# Mutating a minibinder against an OmpA family protein

Target, an OmpA family protein from Comamonadaceae: MNMQGRTQILGGWGRWCLAMALALLLGACQTPPPKGLTAQQQQALRAQGFEPAEQGWELQMSGKLLFEFDSYELGEIARTRVTELAHVLMKEGIDRLRVEGHTDDRGSDAYNLKLSERRAQAVAEVLVEAGMPRQNIEVRGLGRSMPVVSGGAAENRRVAIVVPLM

Starting binder, 74 residues: MSEADYYAEQFFRQLLRQNKEALLYEDDYDELFSRFLDFVEKQPGSDIDLDADHESLKRAFLDFMEIFRRRYAQ

Predicted structure:
């Protein structure tokens, strides 16, 4: 029996089943959206580097990339990125944020609380300058109280931008 | 020579012995400074207050980092 007979049997029904399976696989790979945001808003957040978390969507921005050494002053590249983030969020109708400053677990607690607060405020000020309403942005300096890595130093020196759940 | 200068010199001497690559090439100054503050905090009998003396510690850290990098760079 020729190989064409086997191919014809698999090709006819196999092609339709394969097409149906591919369509199902494409549709089945999507995660459910978090409550309160559209799929388009979630895609925009993911494109900006936000990840879903228990309290909403979180973007972790490295303190090394945002600030000069031991400072709350944003570098020019950092200002540009925060400004662009604000424009994307506003375009997508996301206008409520929390900005959280964090430090590692070394040095003075009092200094770390103060630095983290000023760092979060500096980021929030750029968001406001870009057009976000100040009253919609909550600022928290958390010092070393909320580490992302146990014992890690550099990863904890960061600013988190949180799009909270409803 | 201040107490902050003394500890900065000791910190960079120790770093030179233990991790010369970090001494010469680490570009995360906040990481190095955090390690320095931890070093100072662990010194027995120190009169240094990490909050009140922050600016003198920062200045000593930067001064001695430059001194050691210039002296031991290839």
């Amino acid at each position: 029996m020729n190989m064409q007979g086997r191919t014809q049997i698999l090709g006819g029904w196999g092609r339709w089943c394969l097409a149906m399976a591919l369509a199902l696989l494409l549709g089945a790979c999507q995660t459910p959206p978090p409550k309160g945001l559209t799929a388009q808003q979630q895609q925009a957040l993911r494109a900006q580097g936000f990840e879903p978390a228990e309290q909403g969507w979180e973007l972790q921005m490295s303190g090394k990339l945002l600030f000069e050494f031991d400072s709350y002053e944003l570098g020019e590249i950092a200002r540009t990125r925060v400004t662009e983030l604000a424009h994307v969020l506003m375009k997508e109708g996301i206008d409520r944020l929390r900005v959280e400053g964090h430090t590692d677990d070394r040095g003075s607690d009092a200094y770390n609380l103060k630095l983290s607060e000023r760092r979060a405020q500096a980021v929030a000020e750029v968001l406001v300058e870009a057009g976000m309403p100040r009253q919609n942005i909550e600022v928290r300096g958390l010092g070393r109280s909320m580490p992302v890595v146990s014992g890690g130093a550099a990863e904890n020196r960061r600013v988190a931008i949180v799009v909270p759940l409803m | 020579m201040s107490e902050a200068d003394y500890y900065a010199e000791q910190f960079f001497r120790q770093l030179l012995r233990q991790n010369k690559e970090a001494l010469l090439y680490e570009d995360d100054y906040d990481e190095l400074f955090s390690r320095f503050l931890d070093f100072v905090e662990k010194q027995p009998g120190s009169d240094i207050d990490l909050d009140a003396d922050h600016e003198s510690l920062k200045r000593a850290f930067l001064d001695f980092m430059e001194i050691f990098r210039r002296r031991y760079a290839q």

The starting binder meets the target mainly through its helices 3 and 4. The site includes the target's F69 and D70 loop, a second loop containing D104, R106 and G107, and nearby K64, Y111 and R157. Every structure and outcome here is computed, and none rests on a binding measurement.

Each step mutates the incumbent, the best design so far, and is compared with it. Residues cited up to position 62 belong to the binder, and those from 64 onward to the target.

## Step 1: D27E/D28K/L62V

D27E/D28K/L62V is predicted to diminish binding sharply, leaving no reliable placement for the binder. In the incumbent, loop residues D27 and D28 form salt bridges with target K64 and R157, and L62 rests against F69. A lysine at 28 plausibly turns attraction into repulsion, although the mutations cannot be separated.

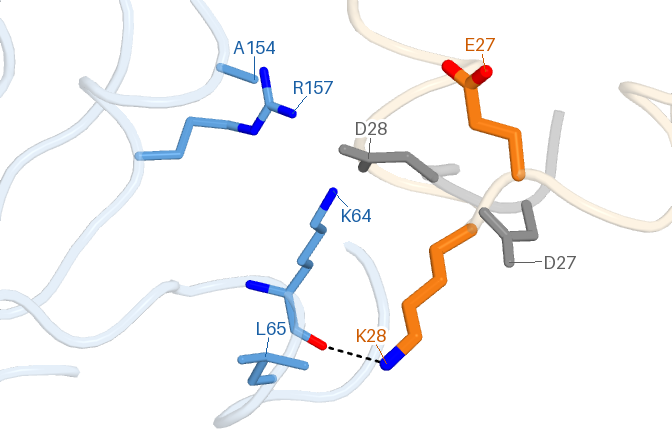
D28K and D27E near target K64 and R157, with old side chains gray, new ones orange and target residues blue. Each close-up shows one of several predicted models, with close polar atoms joined by dashes; the text goes by what most predictions agree on, which may be fewer bonds.

## Step 2: Y29V/D30H/F33L

With Y29V/D30H/F33L, the modelled interface deteriorates severely and the pose becomes uncertain. All three helix 3 positions originally touch target F69, and D30 also hydrogen bonds to the D70 backbone. Shrinking two aromatics while replacing that aspartate probably loosens the pocket around F69.

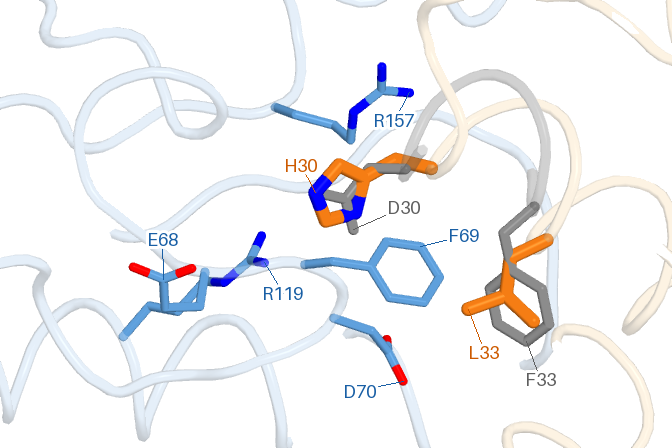
D30H and F33L beside target F69, D70 and R157.

## Step 3: E31L/F61E

E31L/F61E brings a large predicted loss of binding, with no dependable pose. Leucine cannot keep E31's salt bridges to target R106 and R157. On helix 4, glutamate puts a charge where F61 lay against F69, a likely cost in a nonpolar contact.

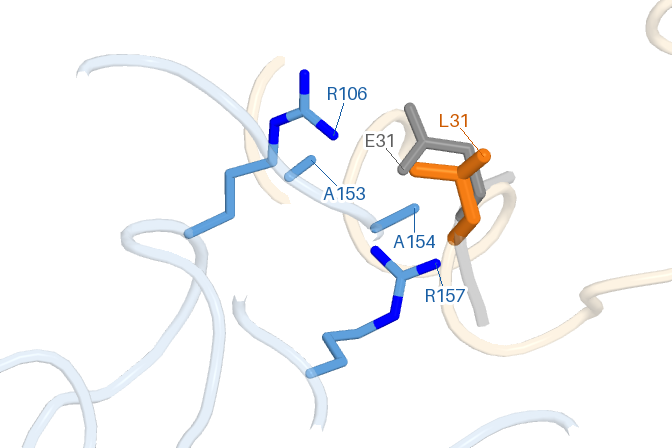
E31L near target R106 and R157, with the variant laid onto the earlier pose.

## Step 4: E9R/E31F/F33Y

E9R/E31F/F33Y leaves predicted binding about level, and the incumbent stays. Position 9 lies off the interface. F31 trades salt bridges for packing against target D104 and R157, while Y33 keeps F69 and adds Y111. S34 shifts its hydrogen bonding from D104 to the S108 backbone. E31's charge thus appears dispensable, at least in this combination.

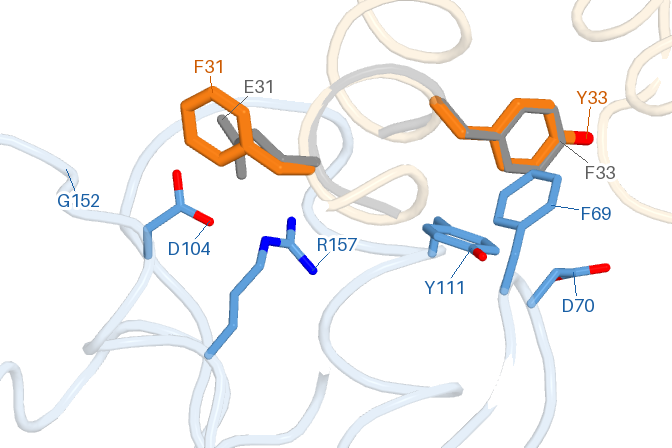
E31F and F33Y among target F69, D104, Y111 and R157, with the old binder laid onto the new pose.

## Step 5: Y29L/L32A

After Y29L/L32A, the modelled interface deteriorates. Leucine at 29 still touches target F69, and position 32 has no consistent target contact in either form, so the contacts offer little explanation. Alanine might weaken the binder's own packing.

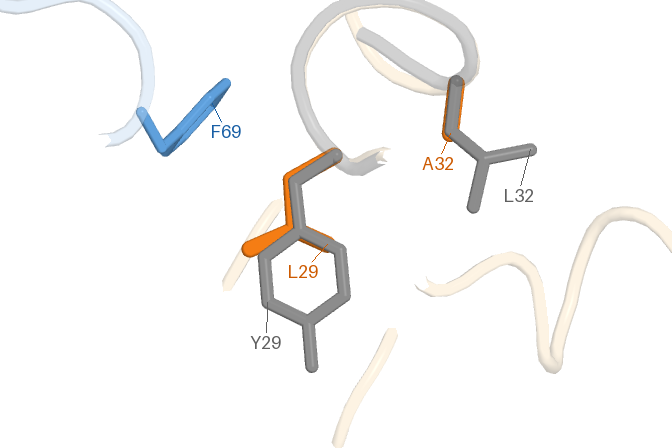
Y29L and L32A, with target F69.

## Step 6: D30T/L37H/F61E

D30T/L37H/F61E is predicted to diminish binding greatly, and no trustworthy pose emerges. The mutations alter D30, which bonds to the target's D70 backbone, and put polar groups where L37 met G107 and F61 met F69. F61E has now featured in two large losses, though never alone.

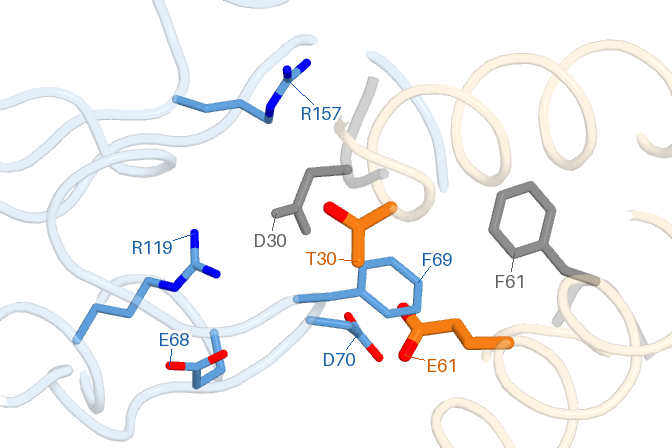
D30T and F61E near target F69 and D70, with the variant laid onto the earlier pose.

## Step 7: D27S/R35Y/D51N

D27S/R35Y/D51N is expected to diminish binding. Y35 removes a positive charge beside target R106 and hydrogen bonds to it. However, S27 touches K64 without the former salt bridge, E31 loses its bridges to R106 and R157, and N51 gives up a marginal contact around Y111. The lost charge pairs may outweigh the new bond.

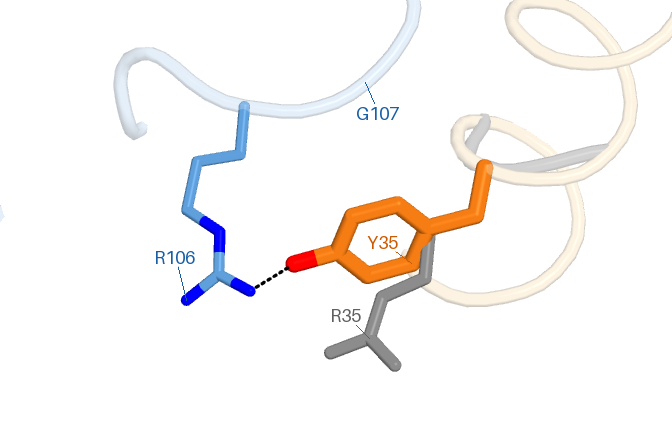
R35Y beside target R106 and G107, with the old binder laid onto the new pose.

## Step 8: D28Q/D51S

Under D28Q/D51S, the modelled interface deteriorates drastically and cannot be placed with confidence. D51 only grazes target S108, A110 and Y111, so suspicion falls on D28, whose salt bridge to R157 a neutral glutamine cannot reproduce.

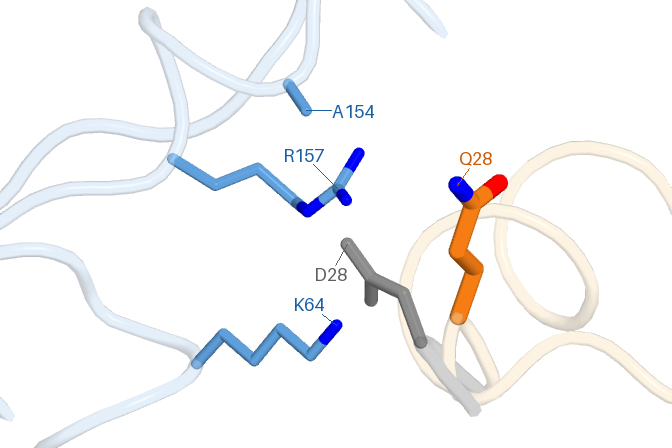
D28Q near target K64, A154 and R157.

## Step 9: Y29R/L50P

For Y29R/L50P, predicted binding falls steeply and the pose is unresolved. Arginine brings charge to a position that covered target F69. Proline replaces a leucine touching G107 and may distort the loop before helix 4. Either could be responsible.

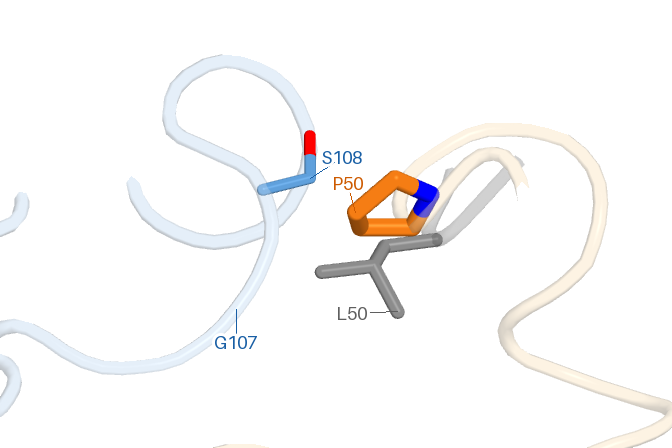
L50P near target G107 and S108.

## Step 10: E31G/F33Y/D51L

E31G/F33Y/D51L is predicted to diminish binding heavily, again without a credible pose. F33Y was tolerated in step 4, which points toward the other mutations. Glycine removes the side chain facing target R106 and R157 and may destabilize helix 3, while leucine removes an acid at the interface's edge.

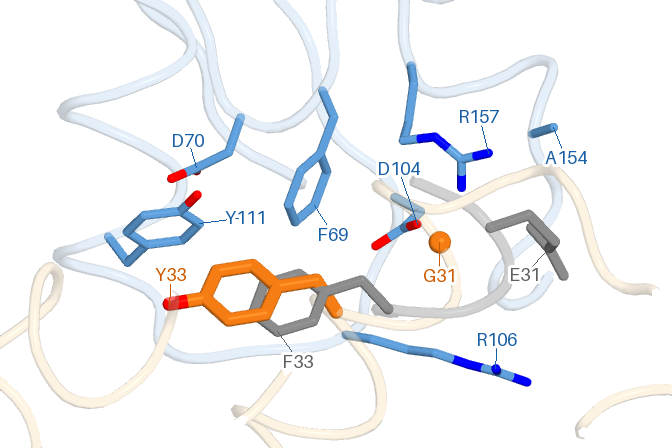
E31G and F33Y among target F69, R106, Y111 and R157.

## Step 11: D28Q/K58R/L62A

With D28Q/K58R/L62A, the modelled interface deteriorates markedly, and its geometry is uncertain. The charge pairing with target R157 is removed from position 28 again, and alanine shortens a side chain that reached F69. Arginine could in principle preserve K58's salt bridge with D70, but its own effect is hidden.

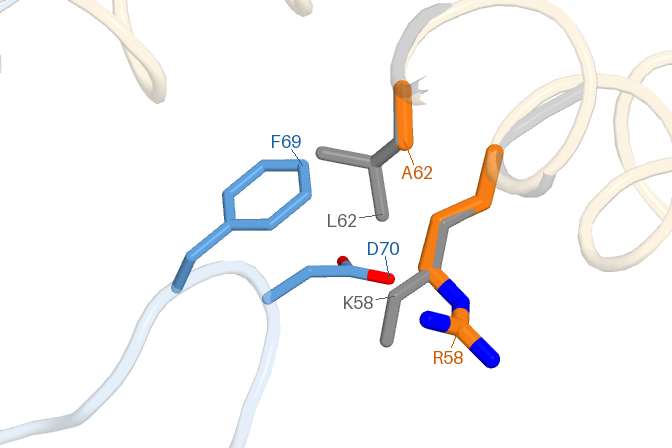
K58R and L62A beside target F69 and D70, with the variant laid onto the earlier pose.

## Step 12: Y25R/R35E/V40A

Y25R/R35E/V40A is predicted to boost binding and becomes the incumbent. R35 sat near the like-charged target R106, whereas E35 forms a salt bridge with it. F33 gains Y111, and S34 exchanges its D104 hydrogen bond for a backbone bond with S108. Charge reversal is the likeliest cause, although positions 25 and 40, both off the interface, could act through the fold.

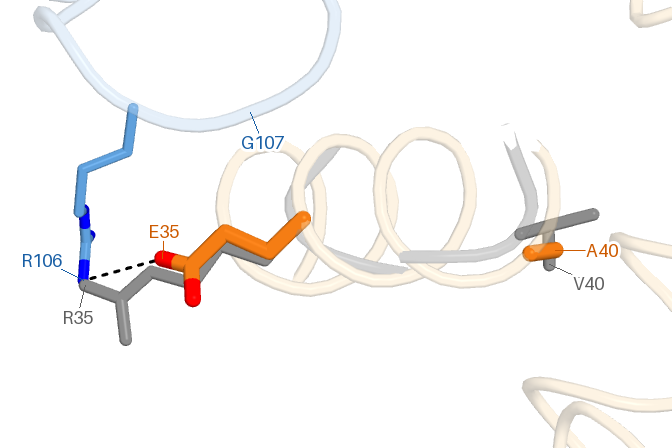
R35E and V40A, with target R106 and G107 and the old binder laid onto the new pose.

## Step 13: Y29L/E31Q

With Y29L/E31Q, the modelled interface improves, and both mutations carry forward. Q31 hydrogen bonds to target R157 in place of a salt bridge and no longer sets a negative charge beside D104. L29 keeps the F69 contact, D30 gains L115, and D28 slips off K64. Y29L also appeared in the step 5 loss, so the accompanying residues seem to matter.

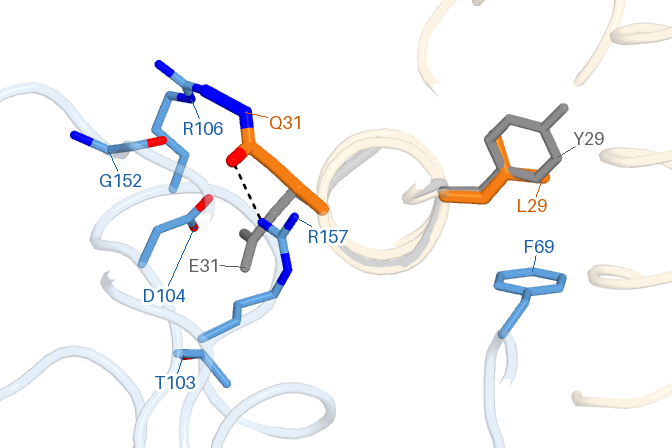
E31Q and Y29L near target F69, D104 and R157.

## Step 14: E35L/H54E

E35L/H54E is predicted to diminish binding substantially. L35 still touches target R106 but offers no opposite charge. E54 finds salt bridges with K114 and R118, abandoning the histidine's hydrogen bond to D70 and its packing against Y111. The D30–D70, Q31–R157 and K58–F69 contacts also disappear. New salt bridges, including ones from E26 and D28, apparently cannot make up for this rearrangement.

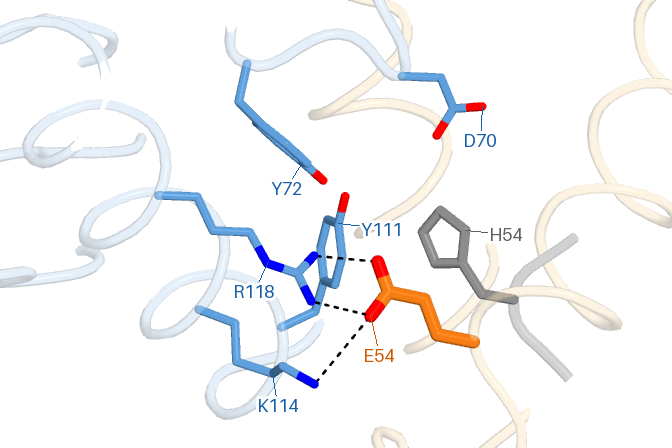
H54E among target D70, Y111, K114 and R118.

## Step 15: L37M/K58F

Following L37M/K58F, the modelled interface deteriorates considerably. M37 retains the contact that L37 now makes with target Y111. F58 still lies against F69 and D70 but cannot form lysine's salt bridge with D70. That missing charge partner is the most evident explanation, though D30 also loses L115.

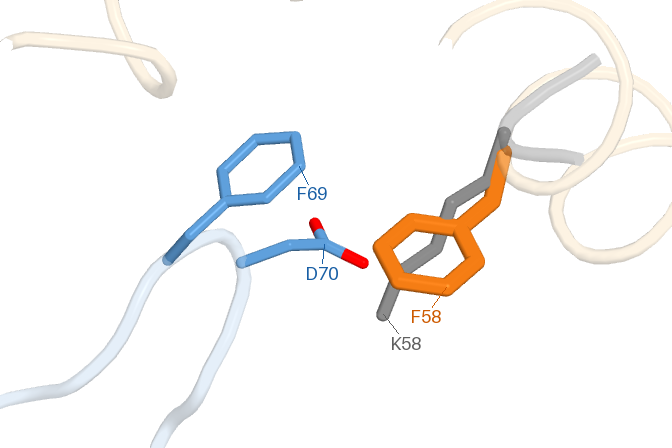
K58F beside target F69 and D70.

## Step 16: A22L/Q31E

A22L/Q31E leaves the modelled interface about as good as before and is not retained. Position 22 is away from the target. E31 restores the like charge near D104 and loses the R157 hydrogen bond at little apparent cost, which cautions against crediting step 13 to glutamine alone.

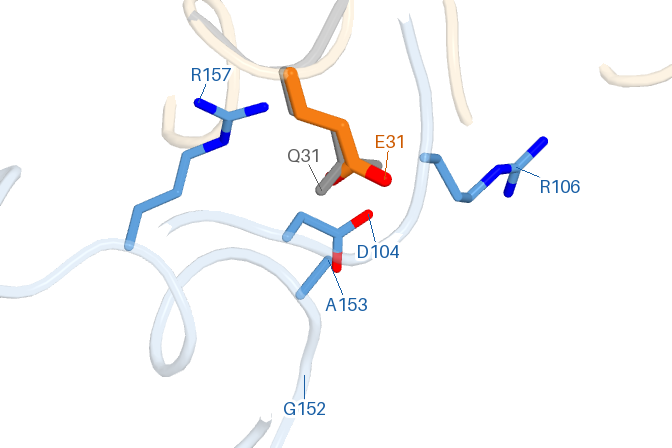
Q31E near target D104, R106 and R157.

## Step 17: Q31D/E41Q

Predicted binding holds roughly steady with Q31D/E41Q, so the incumbent remains. D31 forms salt bridges with target R106 and R157 but sits near acidic D104, and these effects may offset each other. Position 41 only brushes S108 in either form.

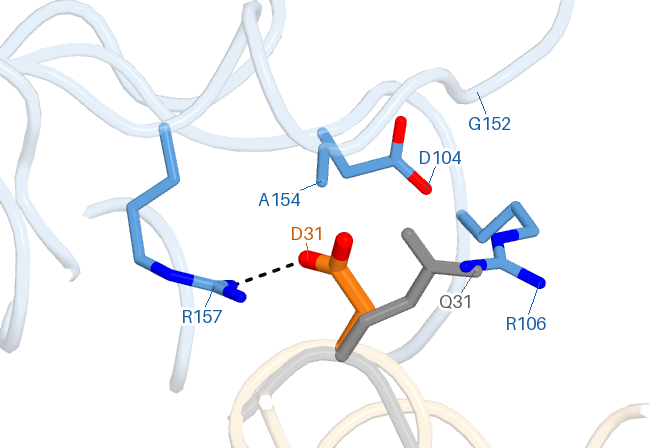
Q31D among target D104, R106 and R157.

## Step 18: E3I/Q10R/A22E

E3I/Q10R/A22E makes no appreciable difference to predicted binding and is set aside. These positions on helices 1 and 2 have no persistent target contact before or after mutation, consistent with the neutral result.

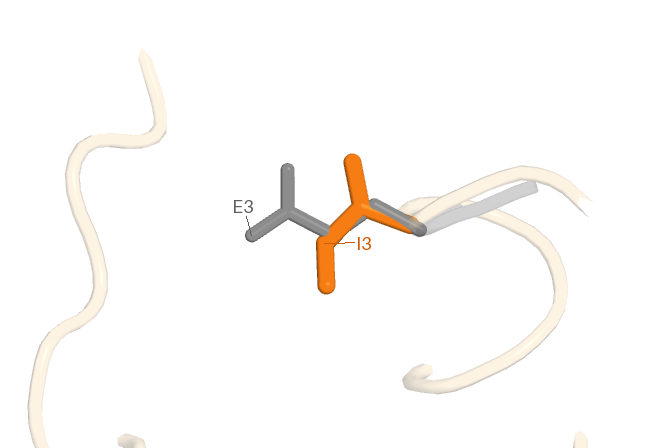
E3I, with no target residue close enough to be drawn.

## The resulting design

The best design comes from step 13 and carries Y25R/Y29L/E31Q/R35E/V40A. Its modelled interface is confidently placed and greatly improved over the start.

Final sequence: MSEADYYAEQFFRQLLRQNKEALLREDDLDQLFSEFLDFAEKQPGSDIDLDADHESLKRAFLDFMEIFRRRYAQ

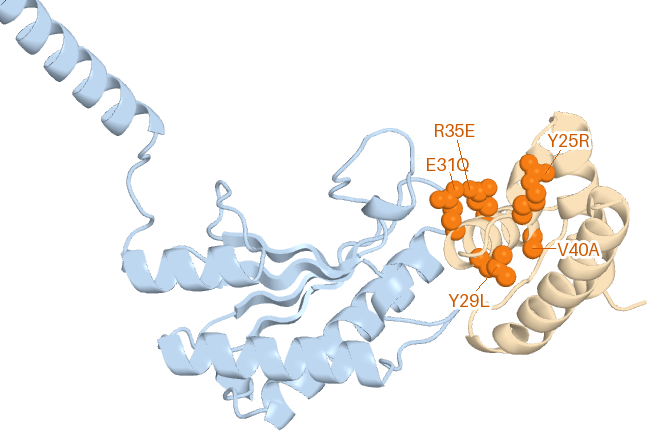
The final complex, with the target pale blue, the binder pale orange and side chains that differ from the start as orange spheres.

## What this target wants

The predictions favor a largely nonpolar pocket around target F69, built from binder L29, F33, F61 and L62, with F33 and L37 also covering Y111. Leucine can serve at 29, and tyrosine was tolerated at 33 in one combination.

Around that pocket, the models favor matched polar partners: D28 for target R157, D30 for R119 and the D70 backbone, and H54 and K58 for D70. S34 hydrogen bonds to S108 and N112, and D51 pairs with K114. Glutamate is the favored residue at 35, beside R106, although its salt bridge does not persist in the final model. Position 31, facing both acidic and basic groups, accepts glutamine, glutamate, aspartate or phenylalanine in the backgrounds tried.

The predictions argue against removing the charge at 28 or 58, replacing D30 or H54, putting charges or much smaller side chains at 29, 61 or 62, and adding glycine or proline at interface positions. These warnings come from combined mutations, so each identifies a likely liability whose individual cost is unknown.